Q: The target is an exonuclease domain-containing protein from Acinetobacter: MDMQIGLIFDTETNKLHGEIIEAAVLEVFILDGELRLLNAGHVFGRYKPSESICLGAMATHHIIDEDLENCPPASSFRFPSDLDTTYLIGHNIDYDIDAVKKTDYILPEKFHAICTLAMARRLWPTLETHTLSALAYHISHDRDATREHLKDAHSAITDCYTTFDLLKVIVEQQNIQTMDELAKFAESCRYPTHIFFGDFKGCAISDMETDDLVYLFAKTKDKFLKSSLENELEHRQQEHMFNSDQESLPF

The starting nanobody, numbered sequentially like the target, is: EVQLVESGGGVVQPGRSLRLSCAASGFTRNWLRWSWVRQAPGKGLEWIGDILPFGSISYNPSLKSLVTISRDDSTNTLYLQMNSLRAEDTAIYYCAKVVFEGGQLIELWGKGTLVTVSS

A model of the two together, with the target as the first chain:
């Protein structure tokens, strides 16, 4: 049995890009093209940040400082030692990985960051939004049940289960058989094919005017978007050179 | 108050099948996972499998071919069908439900039902 174990991981923080105040993990694996939970166990914990919870964060997850008064410090977060962090899965997982980097825990350098946000954007590029809750409704066969579940959206454990349901759909639709295949697909999805913000939201990069691509390439700080724009611009330049008459070759 | 009550246990001969039931006597609005777990004498807890609110079912890979989990929403009951029972399947069988409510993760456990596989 060549079973590779992935960790669905989610956190809540005291402020945008802050410290972990709540974290959850579910262990998952893929068997016969289907995502499954490994065991009855789960990881769930709360942590006391060094700074109070800001109002914006509080309004999102409804955790208040009093809830955390007797919790261990946020810097003490760690994955249990019996969990293998080779495959870290989450909706916008880089946010959660960055939160771990603010703790005393040191992630091994060799891991796969499997982002369900990036995959959902690749698979459903024209959706109005790709928040985890919106995607839960998008995949839902029973919107009343989905609504009841989502009353606790923005809790780490509830969001892990929502991410599991989303990932299960992705694994099935893409016929993914292993965590390595999932990681390869997820990595390719980090390079967007569409624009997800601003005036060009919803546009396929392949359909955009060259001047608009050049404009976005100059302005974006997102390295994956920058790479996708550069690749498209290079492709168009090679098409131009290939299709150009040989007598007009530039130096 | 929510209670989980397992039933269907007892003494059964090797090679036979048995169906266990777990009745929930109350409503849990935000349940996340409803599971079967067993504990053989002198052993730790062994997860058998679970069902999620949207119908996804997962099994312990070592037990997948021997067990089936199902749920009847109309009776609020979780079932465990076990086939080709062996002496090593002798255990106390528990059902458990994970609920997130009021900002807390709550694990609800039944008291268990004993299954003895004996010739």
């Amino acid at each position: 049995m060549d079973m590779q174990i992935g960790l669905i991981f989610d956190t809540e923080t005291n402020k945008l890009h802050g410290e972990i105040i709540e974290a959850a993990v579910l262990e998952v694996f893929i068997l016969d093209g289907e995502l499954r939970l490994l065991n009855a166990g789960h990881v769930f914990g709360r942590y006391k940040p060094s700074e109070s919870i800001c109002l914006g964060a509080m309004a999102t997850h409804h955790i208040i400082d009093e809830d955390l008064e007797n919790c261990p410090p946020a810097s003490s977060f760690r994955f249990p030692s019996d969990l293998d962090t080779t495959y870290l899965i989450g909706h916008n997982i880089d946010y959660d990985i960055d939160a771990v980097k603010k703790t005393d825990y040191i992630l091994p350098e060799k891991f796969h960051a499997i982002c369900t946000l990036a995959m959902a954007r690749r698979l459903w590029p024209t959706l109005e939004t790709h928040t985890l809750s919106a995607l839960a409704y998008h995949i839902s066969h029973d919107r009343d049940a989905t609504r009841e579940h989502l009353k606790d959206a923005h809790s780490a454990i509830t969001d892990c289960y929502t991410t599991f349901d989303l990932l299960k759909v992705i694994v099935e639709q893409q016929n993914i058989q292993t965590m390595d295949e999932l990681a390869k697909f997820a990595e390719s999805c980090r390079y967007p094919t569409h624009i997800f913000f601003g005036d060009f939201k919803g546009c396929a990069i392949s359909d955009m005017e060259t001047d608009d691509l050049v404009y976005l390439f100059a302005k974006t700080k997102d390295k994956f978007l920058k790479s996708s724009l550069e690749n498209e611009l290079e492709h168009r330049q090679q098409e131009h050179m290939f299709n150009s008459d040989q007598e007009s070759l530039p130096f | 108050e929510v209670q989980l009550v397992e039933s269907g246990g007892g003494v059964v001969q090797p090679g036979r099948s048995l169906r266990l039931s777990c009745a929930a006597s109350g409503f849990t609005r935000n349940w996340l996972r409803w599971s079967w777990v067993r504990q053989a004498p002198g052993k730790g807890l062994e997860w058998i499998g679970d069902i999620l609110p949207f119908g996804s079912i997962s099994y312990n890979p070592s037990l997948k071919s021997l067990v089936t989990i199902s749920r009847d929403d109309s009776t609020n009951t979780l079932y465990l069908q076990m086939n080709s029972l062996r002496a090593e399947d002798t255990a106390i069988y528990y059902c458990a439900k994970v609920v997130f409510e009021g900002g807390q993760l709550i694990e609800l456990w039944g008291k268990g039902t004993l299954v003895t596989v004996s010739s």

A: All the structures and binding outcomes here are computed predictions, not measurements.

Q: How does L105Y rate as a change to the nanobody's binding?

A: Harmful, according to the prediction. The edit replaces a branched leucine in CDR3 with a larger aromatic side chain bearing a hydroxyl. Neither version has a reliable placement on the target, so contacts cannot explain the loss. The starting design remains the parent sequence, the best so far, on which each variant is built.

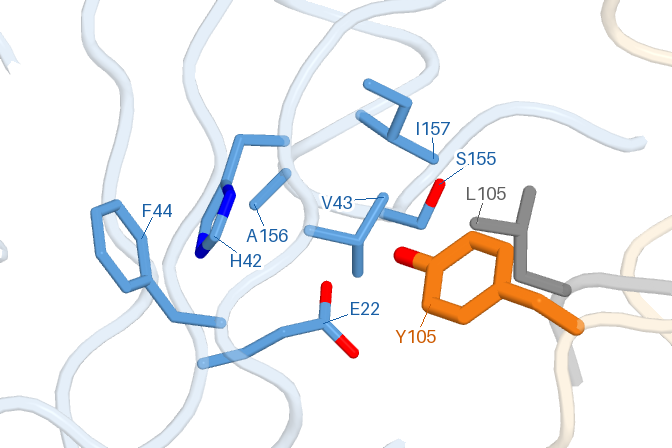
L105Y near target His42, Phe44 and Ile157, with the old side chain gray, the new one orange and target residues blue. Here and below, any dashes link polar atoms that lie close in one sampled model; the text counts only contacts that most of the models share.

Q: Does L105R make the nanobody bind better?

A: No, it is predicted to bind worse. The same CDR3 position now carries a long, positively charged side chain, and the binding mode is still uncertain. With both tyrosine and arginine behind leucine, the position may prefer a modest, nonpolar group.

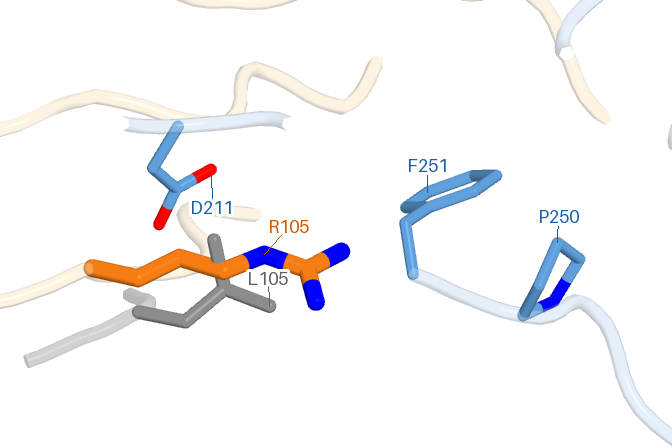
L105R with target Asp211, Pro250 and Phe251, the old binder laid onto the new pose.

Q: Does S58W sacrifice binding strength?

A: Yes, predicted strength falls. A small polar serine in CDR2 becomes tryptophan, adding considerable bulk and removing a hydroxyl. Without a dependable model of the complex, it is unclear which matters.

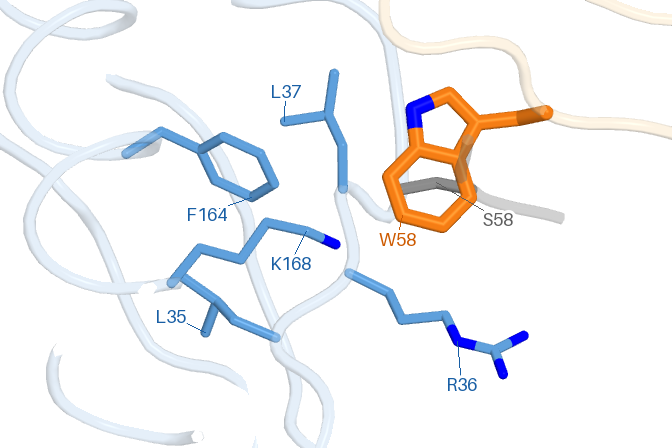
S58W near target Leu35, Arg36 and Lys168.

Q: Should the L52R+F100M+E107D variant bind worse than the parent sequence?

A: Yes, it is expected to. It puts a charge in place of Leu52 in CDR2, while in CDR3 it trades the ring of Phe100 for flexible methionine and shortens Glu107. The edits arrive together and the pose is unresolved, so none can be singled out.

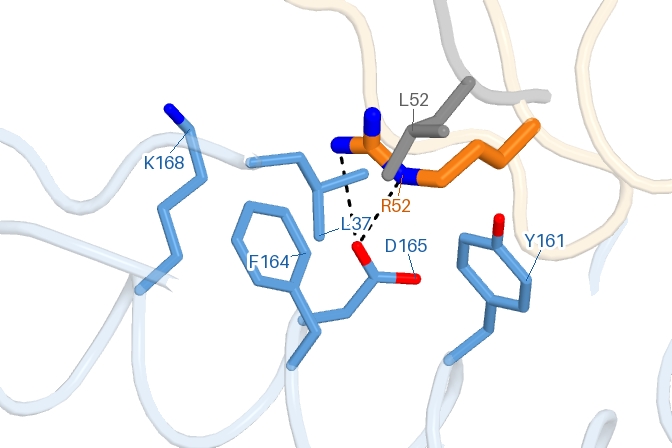
L52R near target Tyr161, Phe164 and Asp165.

Q: How does R33F rate?

A: Most likely harmful, as modelled. CDR1 gives up a positive charge and several hydrogen-bond donors for an aromatic ring, though there are no trustworthy contacts to compare.

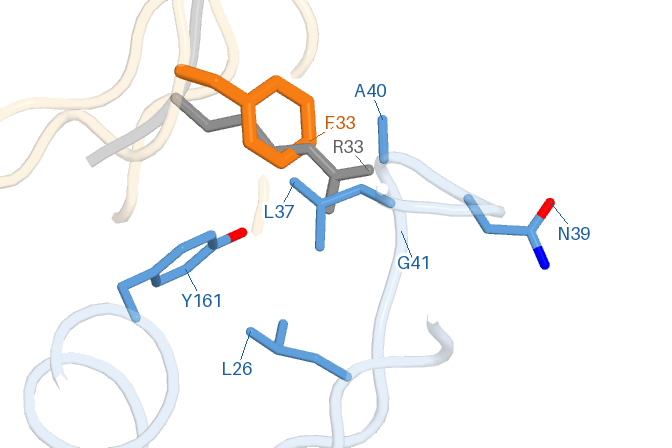
R33F near target Leu37, Asn39 and Tyr161.

Q: Does R29G+I57F+L105Y improve binding?

A: No, computed binding goes down. CDR1 loses an arginine, CDR2 and CDR3 each gain a ring, and the nanobody still finds no clear site. L105Y is unfavorable alone and may contribute, but the effects of the other two are unknown.

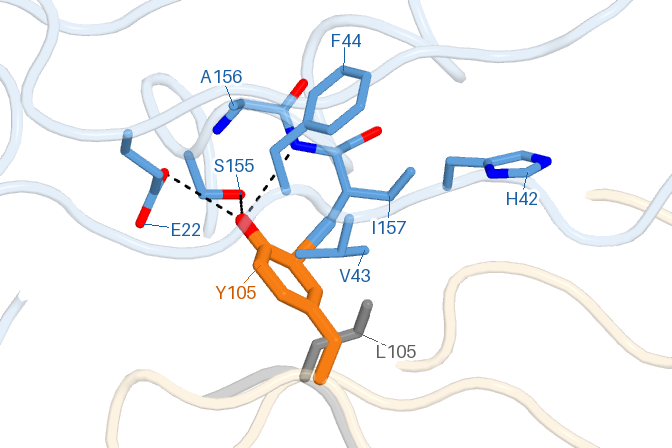
L105Y in the combined variant, near target His42, Phe44 and Ile157.

Q: Does V98Q cost binding strength?

A: Yes, in the prediction it does. A compact hydrophobic valine near the start of CDR3 becomes a longer, polar glutamine. Valine suits extended backbones and might support the base of the loop, but the complex is too uncertain to show that.

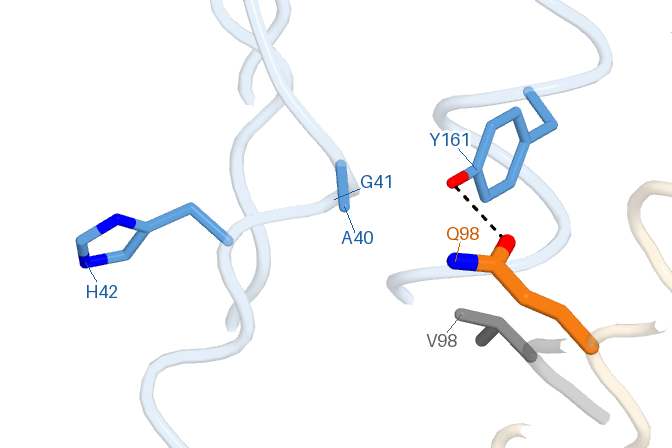
V98Q near target Ala40, Gly41 and His42.

Q: Should the L32I variant bind worse than the parent sequence?

A: Yes, it is predicted to be weaker. This CDR1 edit keeps size and hydrophobicity while moving the branch point next to the backbone. Shape may therefore matter here, although no reliable contacts confirm it.

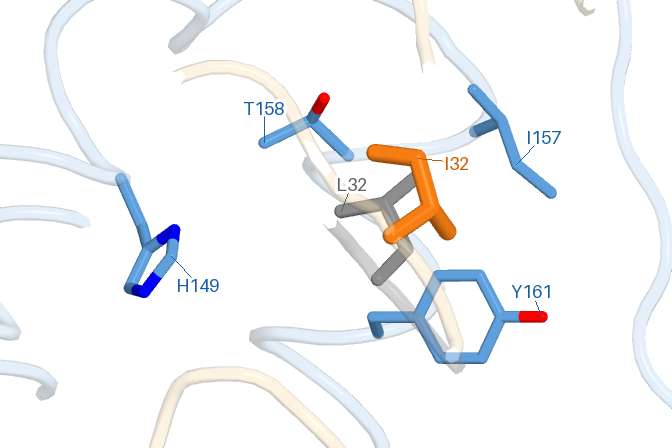
L32I near target Ile157, Thr158 and Tyr161.

Q: How does L32P rate at that position?

A: Harmful too, by the prediction. Proline shortens the side chain's reach, restricts the backbone and removes its amide hydrogen. The pose stays unsettled, but both results fit a preference for leucine's shape.

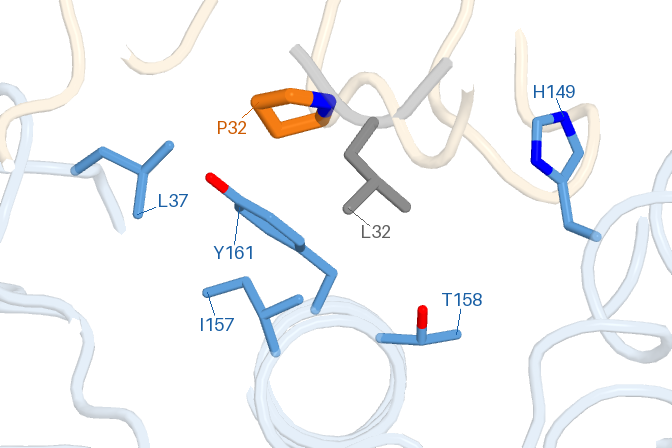
L32P near target Leu37, Thr158 and Tyr161.

Q: Does R33S make the nanobody bind better?

A: No, modelled binding is worse, again with no firm placement. Neither a small polar residue nor an aromatic one matches arginine here in CDR1, which suggests that its length or charge is useful.

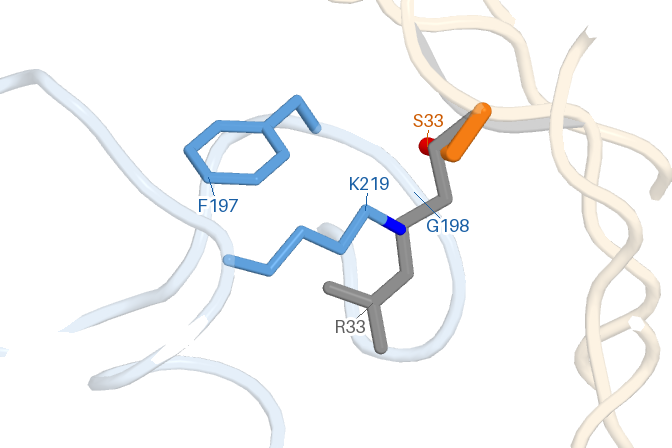
R33S with target Phe197, Gly198 and Lys219, the old binder laid onto the new pose.

Q: Does L52T+S58G+L105R sacrifice binding strength?

A: Yes, expected strength drops. Two CDR2 side chains shrink and CDR3 gains a charge. L105R is unfavorable by itself, but the loss cannot be divided among the edits or traced to contacts. The parent sequence is still the starting design.

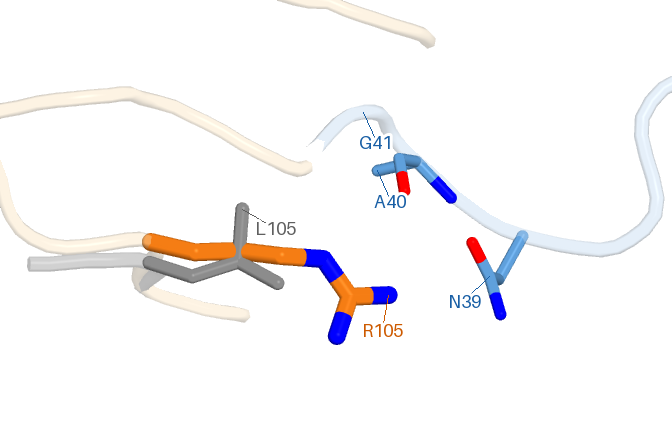
L105R with target Asn39, Ala40 and Gly41, the old binder laid onto the new pose.

Q: Should the F54L variant bind worse than the parent sequence?

A: No, it is predicted to bind far better. With Phe54 in CDR2 the nanobody has no convincing placement, whereas with Leu54 it takes a defined position, the leucine resting against target Thr146, His149 and Asp165. All three lie in helices. A plausible reading is that leucine fits between them where a larger, rigid ring does not, since even polar residues offer carbon surfaces for packing. F54L joins the parent sequence.

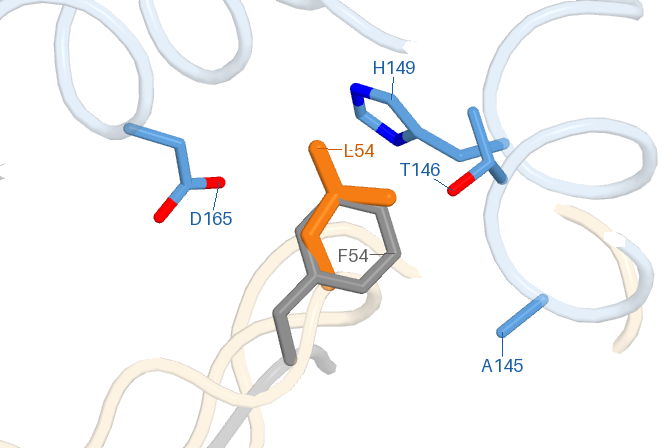
F54L among target Ala145, Thr146, His149 and Asp165.

Q: How does N30G+R33G+I57T rate against this new parent sequence?

A: Very harmful in the prediction, and the defined pose disappears. In the parent sequence, Arg33 lies against target Leu37 and Tyr161 and hydrogen-bonds to the backbone of target Leu38. The nanobody's Asn30 only grazes target Asp152, and its Ile57 brushes target Glu34 and Lys168. Arg33 has the most to lose, and two glycines could also loosen CDR1, but this variant cannot separate the causes.

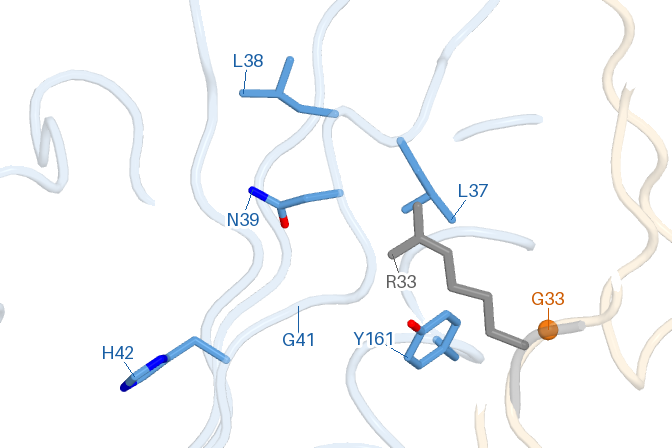
R33G in the combined variant, near target Leu37, Leu38 and Tyr161.

Q: Does R33G alone improve binding?

A: No, predicted binding is far worse, so this edit is enough to unsettle the complex. Glycine has no side chain to reach target Leu37, Leu38 or Tyr161. Together with the phenylalanine and serine results, that suggests this surface suits arginine's long, flexible stem and polar tip.

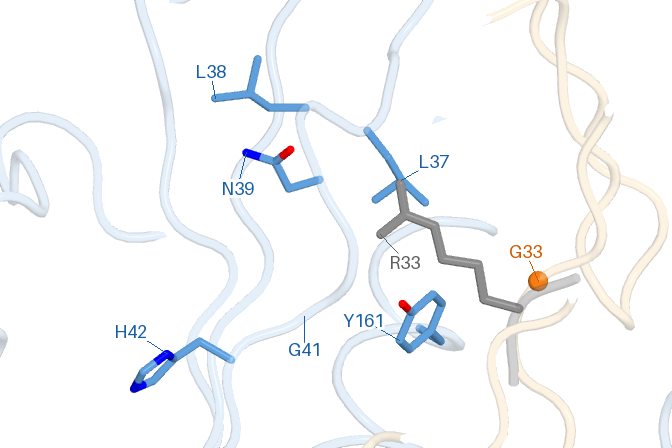
R33G alone, near target Leu37, Leu38 and Tyr161.

Q: Does L105F sacrifice binding strength?

A: Yes, a great deal of it, as computed. The nanobody's Leu105 nestles against target His42, Phe44 and Ile157, and with phenylalanine no reliable pose remains. Hydrophobicity alone is apparently insufficient. Phenylalanine, tyrosine and arginine are all larger than leucine, so limited room could explain all three results. The parent sequence still carries only F54L.

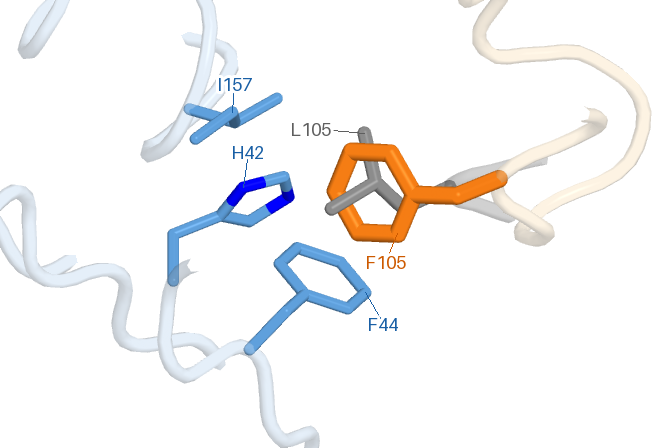
L105F beside target His42, Phe44 and Ile157.

Q: Should the G103I variant bind worse than the parent sequence?

A: No, it is expected to bind better. Gly103 in CDR3 makes only glancing contact with target Phe44 and Arg46, while isoleucine packs against Arg46, a strand residue. The added nonpolar surface may suit the hydrocarbon part of that arginine.

Contacts shift elsewhere too. The nanobody's Trp47, Leu52 and Leu54 gain packing with target Arg36, Asp165 and Ala136, respectively. Its Leu32 loses target Thr158, and its Arg33 loses both target Tyr161 and the hydrogen bond to Leu38, so that bond seems dispensable. The gain may partly reflect this wider adjustment. G103I is carried forward.

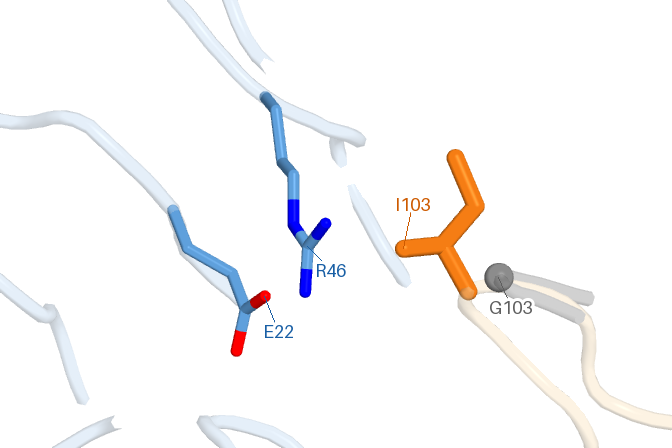
G103I with target Glu22 and Arg46, the old binder laid onto the new pose.

Q: How does L52F+I57T+F100T rate?

A: Beneficial, according to the prediction. In CDR2, Leu52 touches target Phe164 and Asp165, whereas Phe52 meets target Leu37, Tyr161 and Phe164, a hydrophobic patch that plausibly suits a ring. The nanobody's Ile57 only skims target Glu34 and Lys168, while Thr57 hydrogen-bonds to Lys168 through its own backbone, so the new hydroxyl is not the direct partner.

In CDR3, Phe100 packs against target Ile157, but Thr100 has just faint contact with that residue and target Asp152. The nanobody's Ile103 also picks up target Gly45. The gains appear to outweigh the lost packing, though no single edit can take the credit. All three are kept.

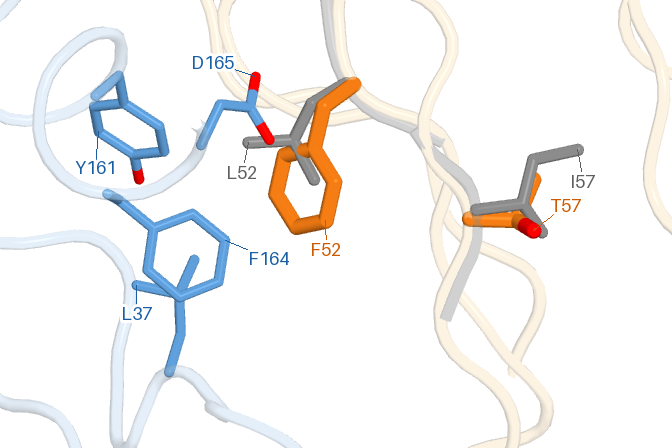
L52F and I57T with target Leu37, Tyr161, Phe164 and Asp165.

Q: Which design comes out best overall?

A: The one carrying L52F+F54L+I57T+F100T+G103I. It is predicted to bind far better than the start, with a confidently modelled interface: EVQLVESGGGVVQPGRSLRLSCAASGFTRNWLRWSWVRQAPGKGLEWIGDIFPLGSTSYNPSLKSLVTISRDDSTNTLYLQMNSLRAEDTAIYYCAKVVTEGIQLIELWGKGTLVTVSS

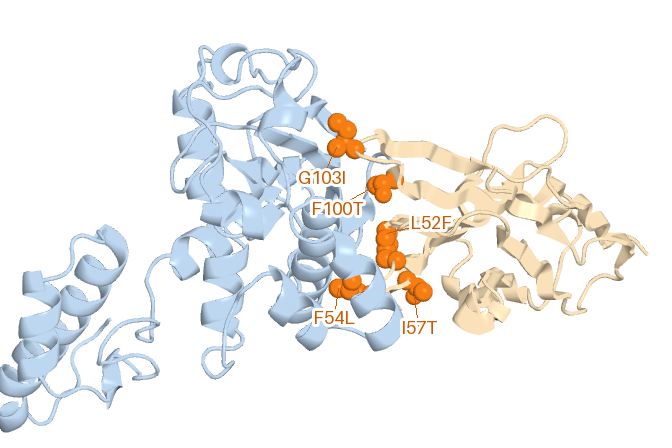
The whole final complex, with the target pale blue, the binder pale orange and the side chains that differ from the start as orange spheres.

Q: What does this target want from a binder?

A: The predictions favor hydrophobic side chains of the right size. In CDR2, leucine at 54 brings the largest gain. In the best design it packs among target Ala136, Ile139, Thr146, His149 and Asp165, and its backbone hydrogen-bonds to that of target His141. Phenylalanine at 52, favored as part of a combination, covers target Leu37, Tyr161 and Phe164. CDR1 meets the same patch, with Leu32 on target Tyr161 and the long Arg33 on target Leu37. In CDR3, branched aliphatic residues are favored: Val98 on target Ala40, Ile103 on target Gly45 and Arg46, and Leu105 on target Gly41, Val43 and Ile157.

Polar contacts complete the modelled interface, although their individual worth is less clear. The nanobody's Asn30, Ser56, Ser58 and Thr57 backbone hydrogen-bond to target Asp152, Asp165, Glu34 and Lys168, respectively. Its framework Lys64 and Arg71 form salt bridges with target Glu34 and Asp142.

The predictions argue most strongly against phenylalanine at 54 or 105 and glycine at 33. On weaker structural evidence, they also disfavor tyrosine or arginine at 105, phenylalanine or serine at 33, isoleucine or proline at 32, tryptophan at 58 and glutamine at 98.